Side-chain substitutions in a minibinder for rebeccamycin O-methyltransferase

Target, rebeccamycin O-methyltransferase from Bacillota (possibly one domain of it): MQQASVAELPFEAEQFDVVTAFETVYFWPELAQNFREVYRVLKPGGIFFICNEANGETTKDDKWTQIINGMTIYTDTALKEYLEQAGFCQIQSHKNKKGWLCVTAQKR

Starting binder, 63 residues: MKVSREEIERIVREIRRAPAFGLPRSLSSSDEETLEEKAALFLRFLKAMGYDPELKRTYFISN

Modelled complex:
């Protein structure tokens, strides 16, 4: 597989039942376009699972973005908006006491 | 939603080998306990939605 980008995944449409993103969305350069690529490679009924150790709502998160260049920590509200724009539905989020955020979204 | 040790270990291996798409790998947690916790969360959510992780073609993206 040649070097791939979340802007142009090296797959045809509708190949996967599930796509996961662990600790990576913070660095995706064009989230709306990137989420449309995830949507494209998912089969109908497929799910996109995002798991971040940061939810964008803590002072700890602010310190991370000051140290790491190019890092954006999205809130559940922001992720839902981008996922909806890409065509996802049934978007649900979960936050825990450690400040983690998990989001699931489904392709109809 | 019961998740076995074997399932967790498989998902951890997938997370570790997943492409980061040119992002710094040093930001990815090498903490085995944290990776196991993330794997367990993924498996629990997937099973709660009625998906069988052994039968689903999954693409992993991770830092």
């Amino acid at each position: 597989m040649q070097q791939a980008s979340v802007a142009e995944l090296p797959f045809e449409a509708e190949q996967f039942d599930v796509v996961t993103a662990f600790e990576t969305v913070y660095f995706w350069p064009e989230l709306a376009q990137n989420f449309r690529e995830v949507y494209r490679v998912l089969k109908p009924g497929g799910i996109f699972f995002i798991c971040n150790e940061a939810n964008g709502e803590t002072t700890k998160d602010d310190k991370w973005t000051q140290i790491i260049n190019g890092m954006t920590i999205y809130t559940d509200t922001a992720l839902k908006e981008y996922l909806e724009q890409a065509g996802f539905c049934q978007i649900q989020s979960h936050k825990n006491k450690k400040g983690w955020l998990c989001v699931t979204a489904q392709k109809r | 939603m019961k998740v076995s040790r074997e399932e967790i270990e498989r998902i951890v291996r997938e997370i570790r080998r997943a492409p980061a798409f040119g992002l710094p790998r040093s930001l990815s947690s090498s903490d085995e306990e944290t990776l196991e916790e993330k794997a367990a969360l993924f498996l629990r959510f997937l099973k709660a939605m009625g998906y069988d992780p052994e039968l689903k073609r999954t693409y992993f993206i991770s830092n």

The site combines a strand at target V18 to T20, hydrophobic side chains such as target F22, F49 and W100, and charges at target E23, E53 and K98. The binder covers it with two helices, loops and a strand. All structures and outcomes here are computed, and only experiments could confirm them.

Each mutant is compared with the baseline, the best design so far. Residues are the binder's unless marked as the target's.

Would ordering P19F+S26P give a better binder than the starting design?

Result: Yes, a better binder is predicted. Neither original residue holds a steady contact. F19, in the first helix, now lies against target F22 and E23, while P26, in a loop, meets target W64 and I68. Both plausibly bury more nonpolar surface, though their shares cannot be separated. Both enter the baseline.

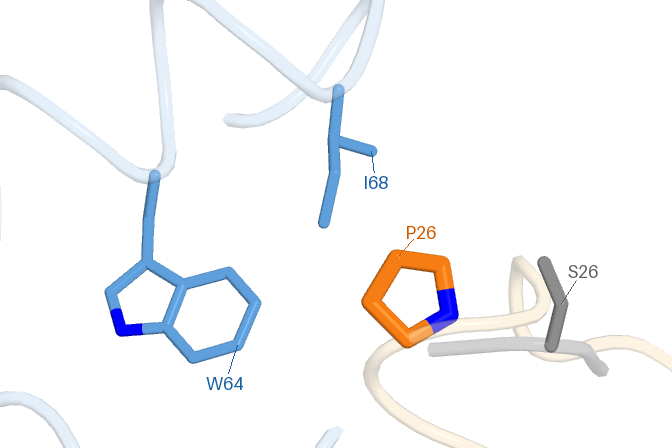
S26P near target W64 and I68, with the old binder laid onto the new pose; in close-ups, old side chains are gray, new ones orange and target residues blue. The close-ups each come from a single predicted structure, whose polar contacts are dashed; a bond that most other predictions lack is treated as absent in the text.

Does F42S+F60H undermine what the baseline does well?

Result: Yes, severely, in the prediction. F42, in the second helix, covers target V18, T20, F22 and F49, but serine reaches only the two aromatics. On the strand, H60 hydrogen-bonds to target T20 but loses F60's contact with target F22. The new bond probably cannot repay the lost hydrophobic packing.

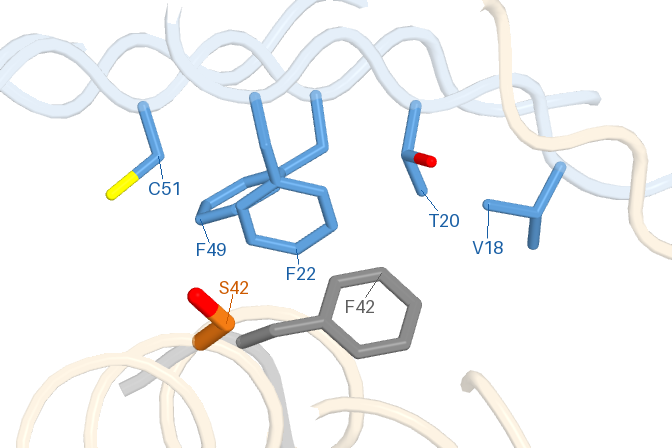
F42S with target V18, T20, F22 and F49.

Would the binder bind better or worse after K56V+N63Q?

Result: Better, as modelled. Just before the strand, V56 keeps lysine's contact with target D17 and adds target V18, a natural partner for valine. The terminal N63 only grazes the target, whereas the longer Q63 rests on target V6. Nearby adjustments bring R25 to target E23 and P26 to target M71. Either substitution may be responsible, and both join the baseline.

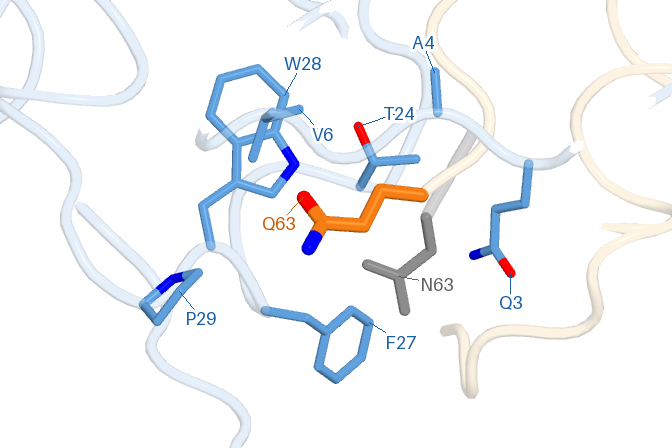
N63Q with target Q3, V6, T24, F27 and W28.

With M49R+S62P, is binding tightened or loosened?

Result: Seemingly neither, by prediction. In the second helix, R49 trades methionine's packing against target I47 and T104 for a hydrogen bond to target Q92. In the tail, P62 gains a backbone hydrogen bond to target T24. Gains and losses may cancel, and the baseline stays.

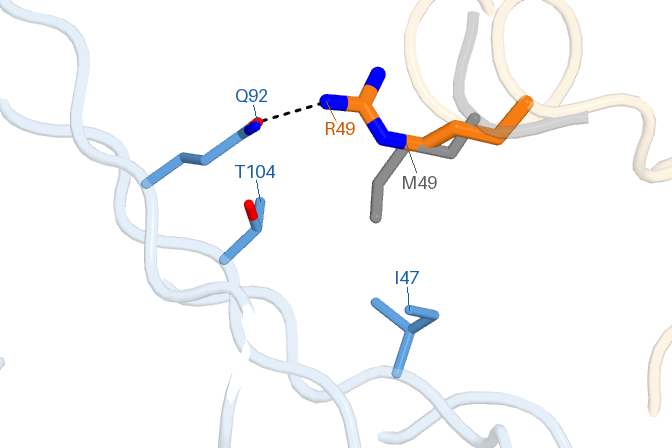
M49R with target I47, Q92 and T104.

Would ordering M49R+Y51F give a better binder?

Result: No, an equivalent one is expected. R49 hydrogen-bonds to target Q92 and T104. Without its hydroxyl, loop residue 51 loses hydrogen bonds to target Q106 and the target G45 backbone, but its ring stays on target I47. Those bonds appear dispensable, at least alongside R49.

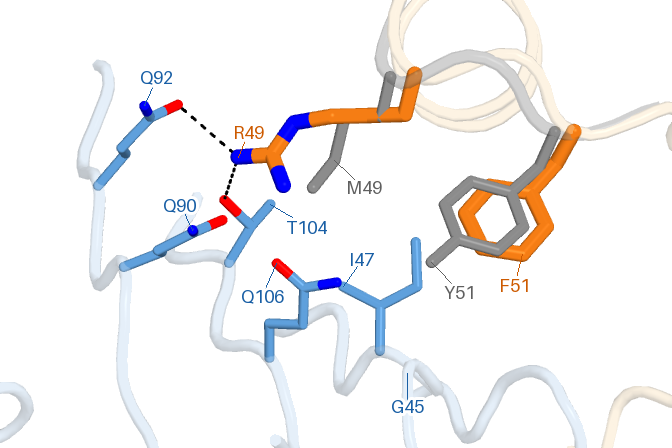
M49R+Y51F with target G45, I47, Q92, T104 and Q106.

Does D31E+F45A undermine the baseline's hold on the target?

Result: No, it is predicted to keep pace. Loop position 31 has no lasting contact with either acid. In the second helix, A45 still touches target F49 but no longer reaches target H94, suggesting that a large ring is optional here.

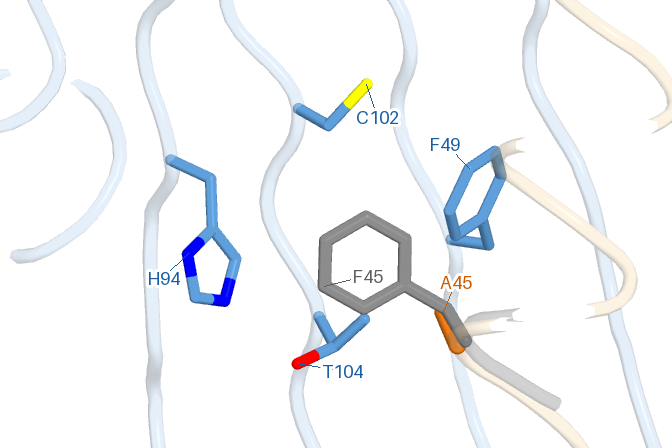
F45A with target F49 and H94.

Would binding be better or worse after F19I+F21S?

Result: Neither, the computed binding is similar. I19 only brushes target F22, where F19 lies against both it and target E23. Position 21, also in the first helix, has no steady partner before or after. This hints that P26, or simply removing P19, matters more to the first mutant's gain than the F19 ring.

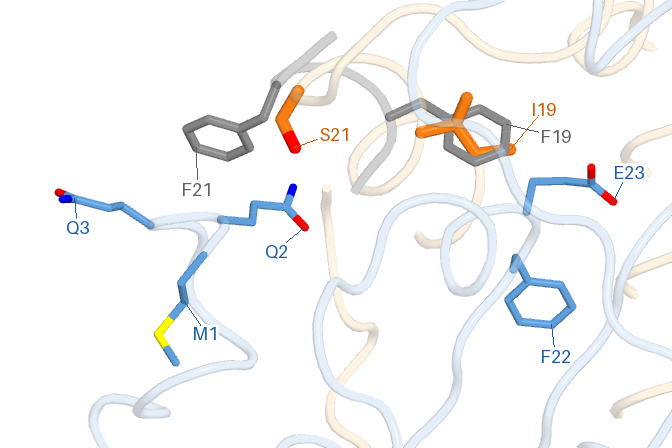
F19I+F21S with target Q3, F22 and E23.

With F21L+R57S, is binding tightened or loosened?

Result: Neither, the model suggests. L21 just grazes target Q3. On the strand, S57 gives up arginine's contacts with target Q15 and F16, adds hydrogen bonding to target D17, and preserves backbone pairing with target D17 and V18. That pairing probably matters more than the side chain.

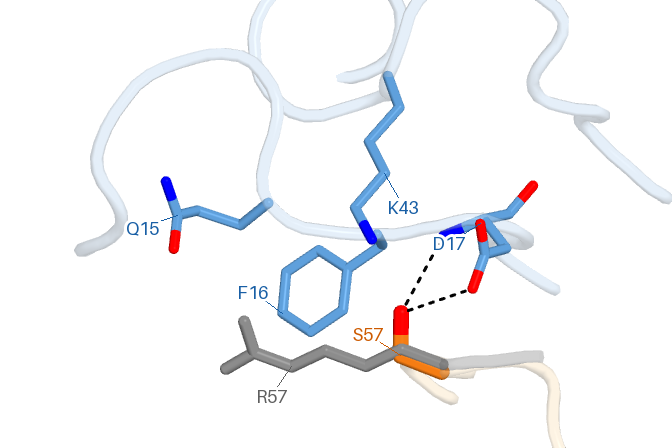
R57S with target Q15, F16 and D17.

Would ordering F21W+F42R improve on the baseline?

Result: No, a far worse binder is predicted, with no reliable placement on the target. Position 21 has tolerated other changes, so suspicion falls on R42, which would bury a charge where phenylalanine covers target V18, F22 and F49. The bulk of W21 could also contribute.

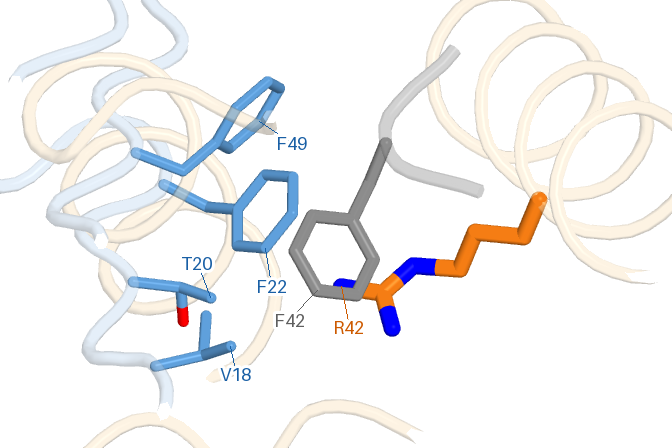
F42R, laid onto the baseline's pose, with target V18, T20, F22 and F49.

Does R57E+I61G undermine what the baseline does well?

Result: Yes, predicted binding falls sharply, and the model finds no convincing arrangement. Glycine removes the side chain that I61, just past the strand, sets against target V6, V19 and W28, and may loosen its backbone pairing with target T20. E57 might also repel target D17.

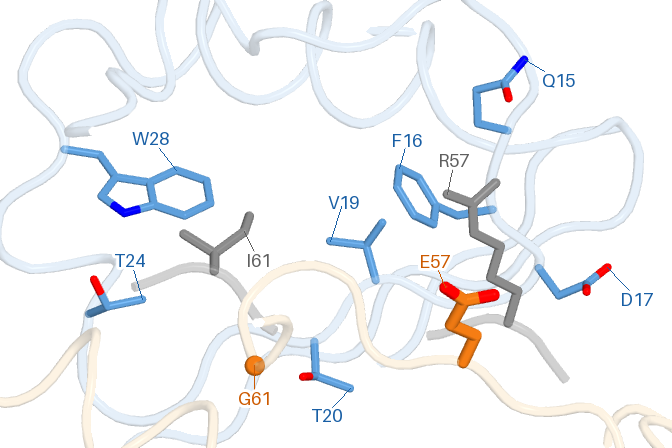
R57E+I61G with target Q15, D17, V19, T20 and W28.

Would the binder bind better or worse after P24E+L41Q?

Result: Much worse, apparently, and the modelled complex is uncertain. L41, in the second helix, sits against target C102, where a polar amide may be costly to bury. P24 only skims target F27 and I68, but its rigidity could shape its loop. Either loss could explain the drop.

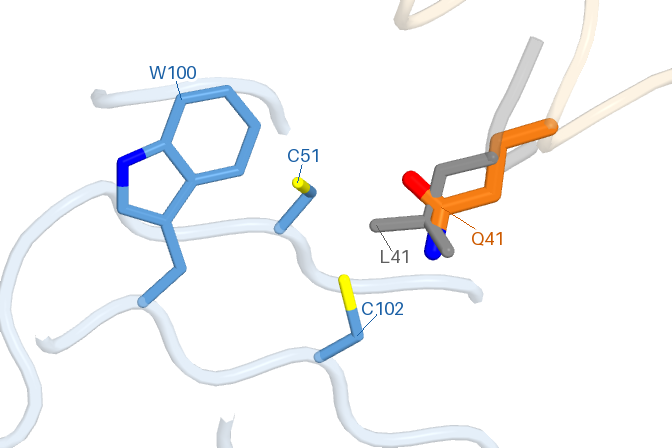
L41Q with target C51, W100 and C102.

With M49Y+R57N, is binding tightened or loosened?

Result: Seemingly neither, as computed. Y49 keeps contact with target I47 but not target T104. N57 still touches target F16, hydrogen-bonds to the target Q15 backbone and pairs with target D17 and V18. Again the strand pairing survives without arginine.

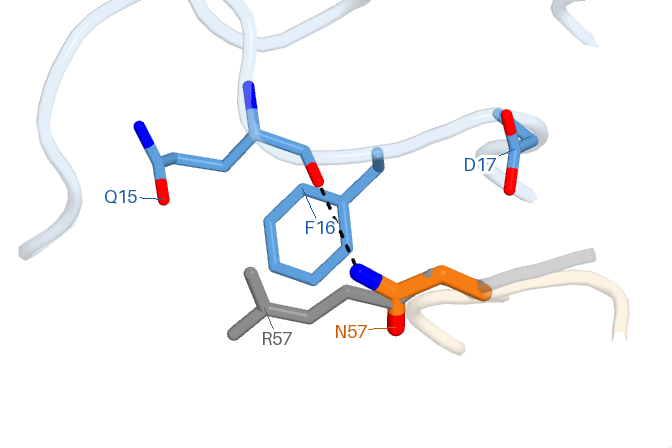
R57N with target Q15, F16 and D17.

Would ordering F45Q+V56L give a better binder?

Result: No, a much poorer one is expected, and its position cannot be modelled with confidence. Since alanine is tolerated at 45, losing the ring is an unlikely explanation by itself. Glutamine may be too polar beside target F49, or leucine may fit poorly against target D17 and V18.

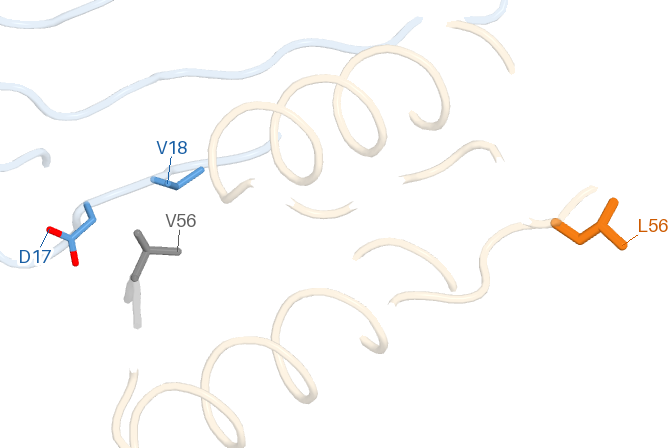
V56L, laid onto the baseline's pose, with target D17 and V18.

Does F21Y+L23F undermine the baseline's binding?

Result: No, it keeps pace in the prediction. Y21, like F21, finds no steady partner. In the loop, F23 loses leucine's contact with target F27, and P26 slips off target W64 and M71. These particular contacts seem expendable.

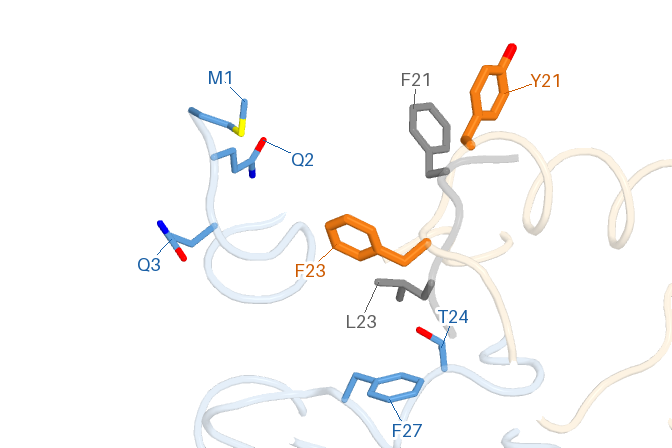
F21Y+L23F with target Q3, T24 and F27.

Would binding be better or worse after F21Y+Q63L?

Result: Far worse, according to the model, and the binder shifts. Y21 touches target Q2. L63 leaves target V6 for target L9, V19 and W28 and pairs with the target T20 backbone, much as I61 does in the baseline. Because the previous mutant tolerates Y21, leucine is the likelier cause, perhaps by competing for I61's place.

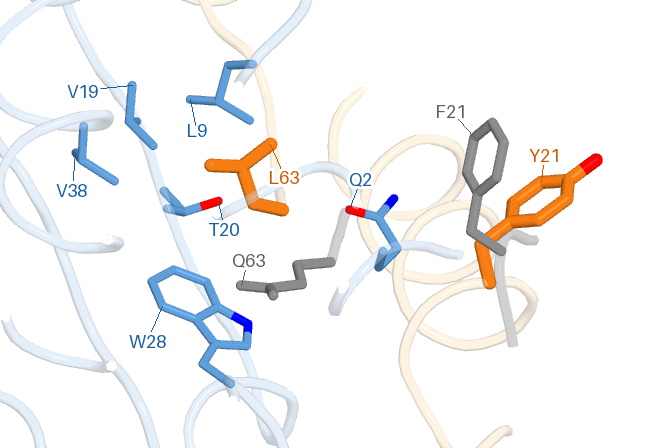
F21Y+Q63L with target Q2, L9, V19, T20 and W28, the old binder laid onto the new pose.

With I15N+I61V, is binding tightened or loosened?

Result: Greatly loosened, by the look of the prediction, which yields no trustworthy complex. Asparagine puts a polar group where I15, in the first helix, meets target F22. Valine shortens the side chain lying against target V6, V19 and W28. Both plausibly weaken hydrophobic packing.

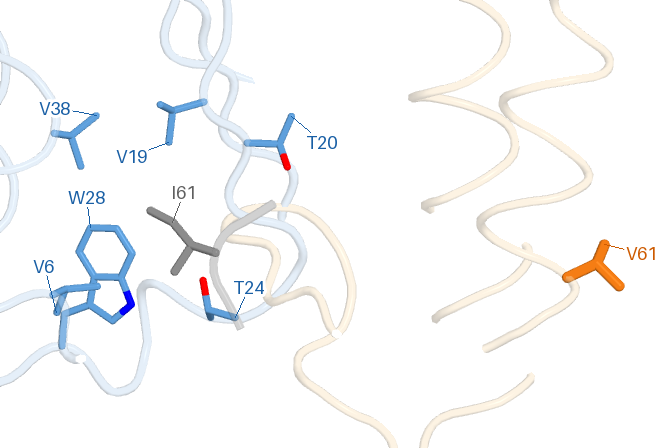
I61V, laid onto the baseline's pose, with target V6, V19, T20 and W28.

Would ordering I15S+L41D give a better binder?

Result: No, a far worse one is predicted, with no dependable binding geometry. Serine offers target F22 little nonpolar surface, and aspartate brings a charge to leucine's place beside target C102. This echoes the earlier polar substitutions at both positions, though neither is tested alone.

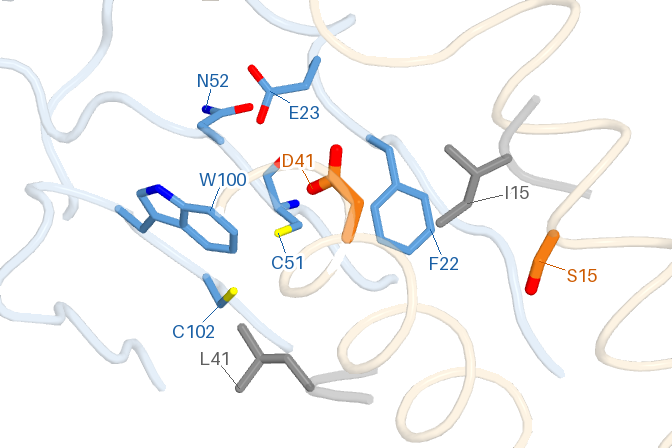
I15S+L41D, laid onto the baseline's pose, with target F22, W100 and C102.

Does F42M+F60N undermine what the baseline does well?

Result: Yes, heavily, as computed. M42 retains target T20, F22 and F49 but misses target V18. N60, like histidine earlier, hydrogen-bonds to target T20 and loses target F22. With position 42 still hydrophobic, the drop suggests that F60 matters too, or that 42 needs a ring.

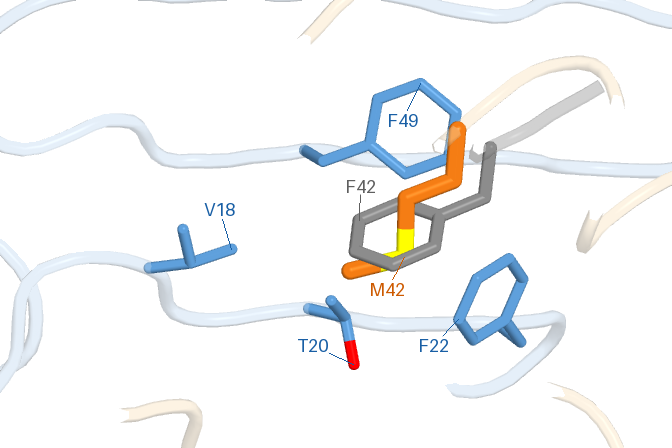
F42M with target V18, T20, F22 and F49.

Would the binder bind better or worse after E37R+M49I?

Result: Much worse, the prediction indicates, leaving the binder's placement unresolved. E37, in the second helix, forms a salt bridge with target K98 and leans on target W100, so arginine would turn attraction into likely repulsion. Position 49 accepts arginine and tyrosine, which points toward E37R, although branched isoleucine might sit badly against target I47 and T104.

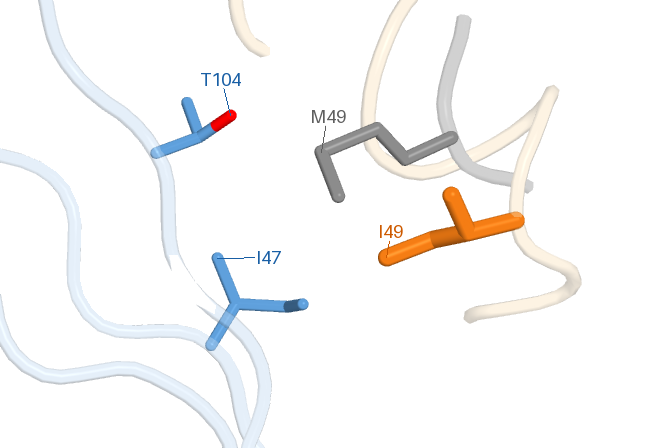
M49I with target I47 and T104.

The best design overall carries P19F+S26P+K56V+N63Q. It is predicted to bind better than the starting design, with a confidently modelled interface.

Final binder: MKVSREEIERIVREIRRAFAFGLPRPLSSSDEETLEEKAALFLRFLKAMGYDPELVRTYFISQ

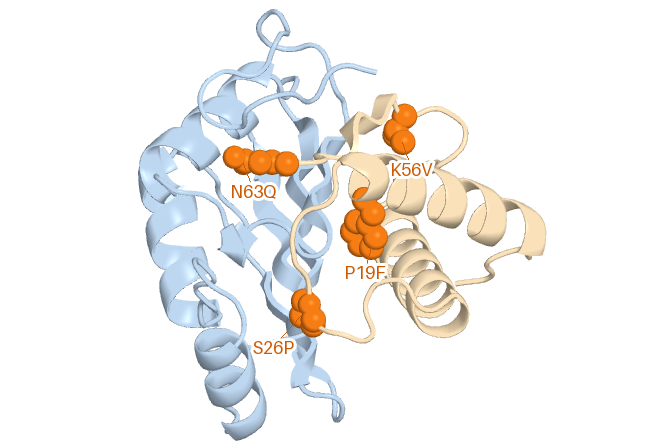
The final complex, with the target pale blue, the binder pale orange and side chains that differ from the start shown as orange spheres.

The predictions favor a hydrophobic center beside a paired strand, though paired substitutions make each assignment an inference. They favor F42 and F60 around target T20 and F22, I15 on target F22, L41 on target C102, and I61 against target V6, V19 and W28. Residues 57 to 61 pair with the target's backbone from D17 to T20. Charges are complementary, with E37 facing target K98 and K38 facing target E23 and E53, although K38 is never varied.

At the margins, the predicted gains come with F19 plus P26, and with V56 plus Q63. Positions 19, 21, 23, 31, 45, 49, 51, 57 and 62 each accept some change without evident gain. The predictions argue against smaller, polar or charged replacements in the hydrophobic center, a positive charge facing target K98, and a terminal leucine that could compete with I61. They also advise caution with E24, Q45, I49, L56 and E57, each seen only in a mutant predicted to bind far worse.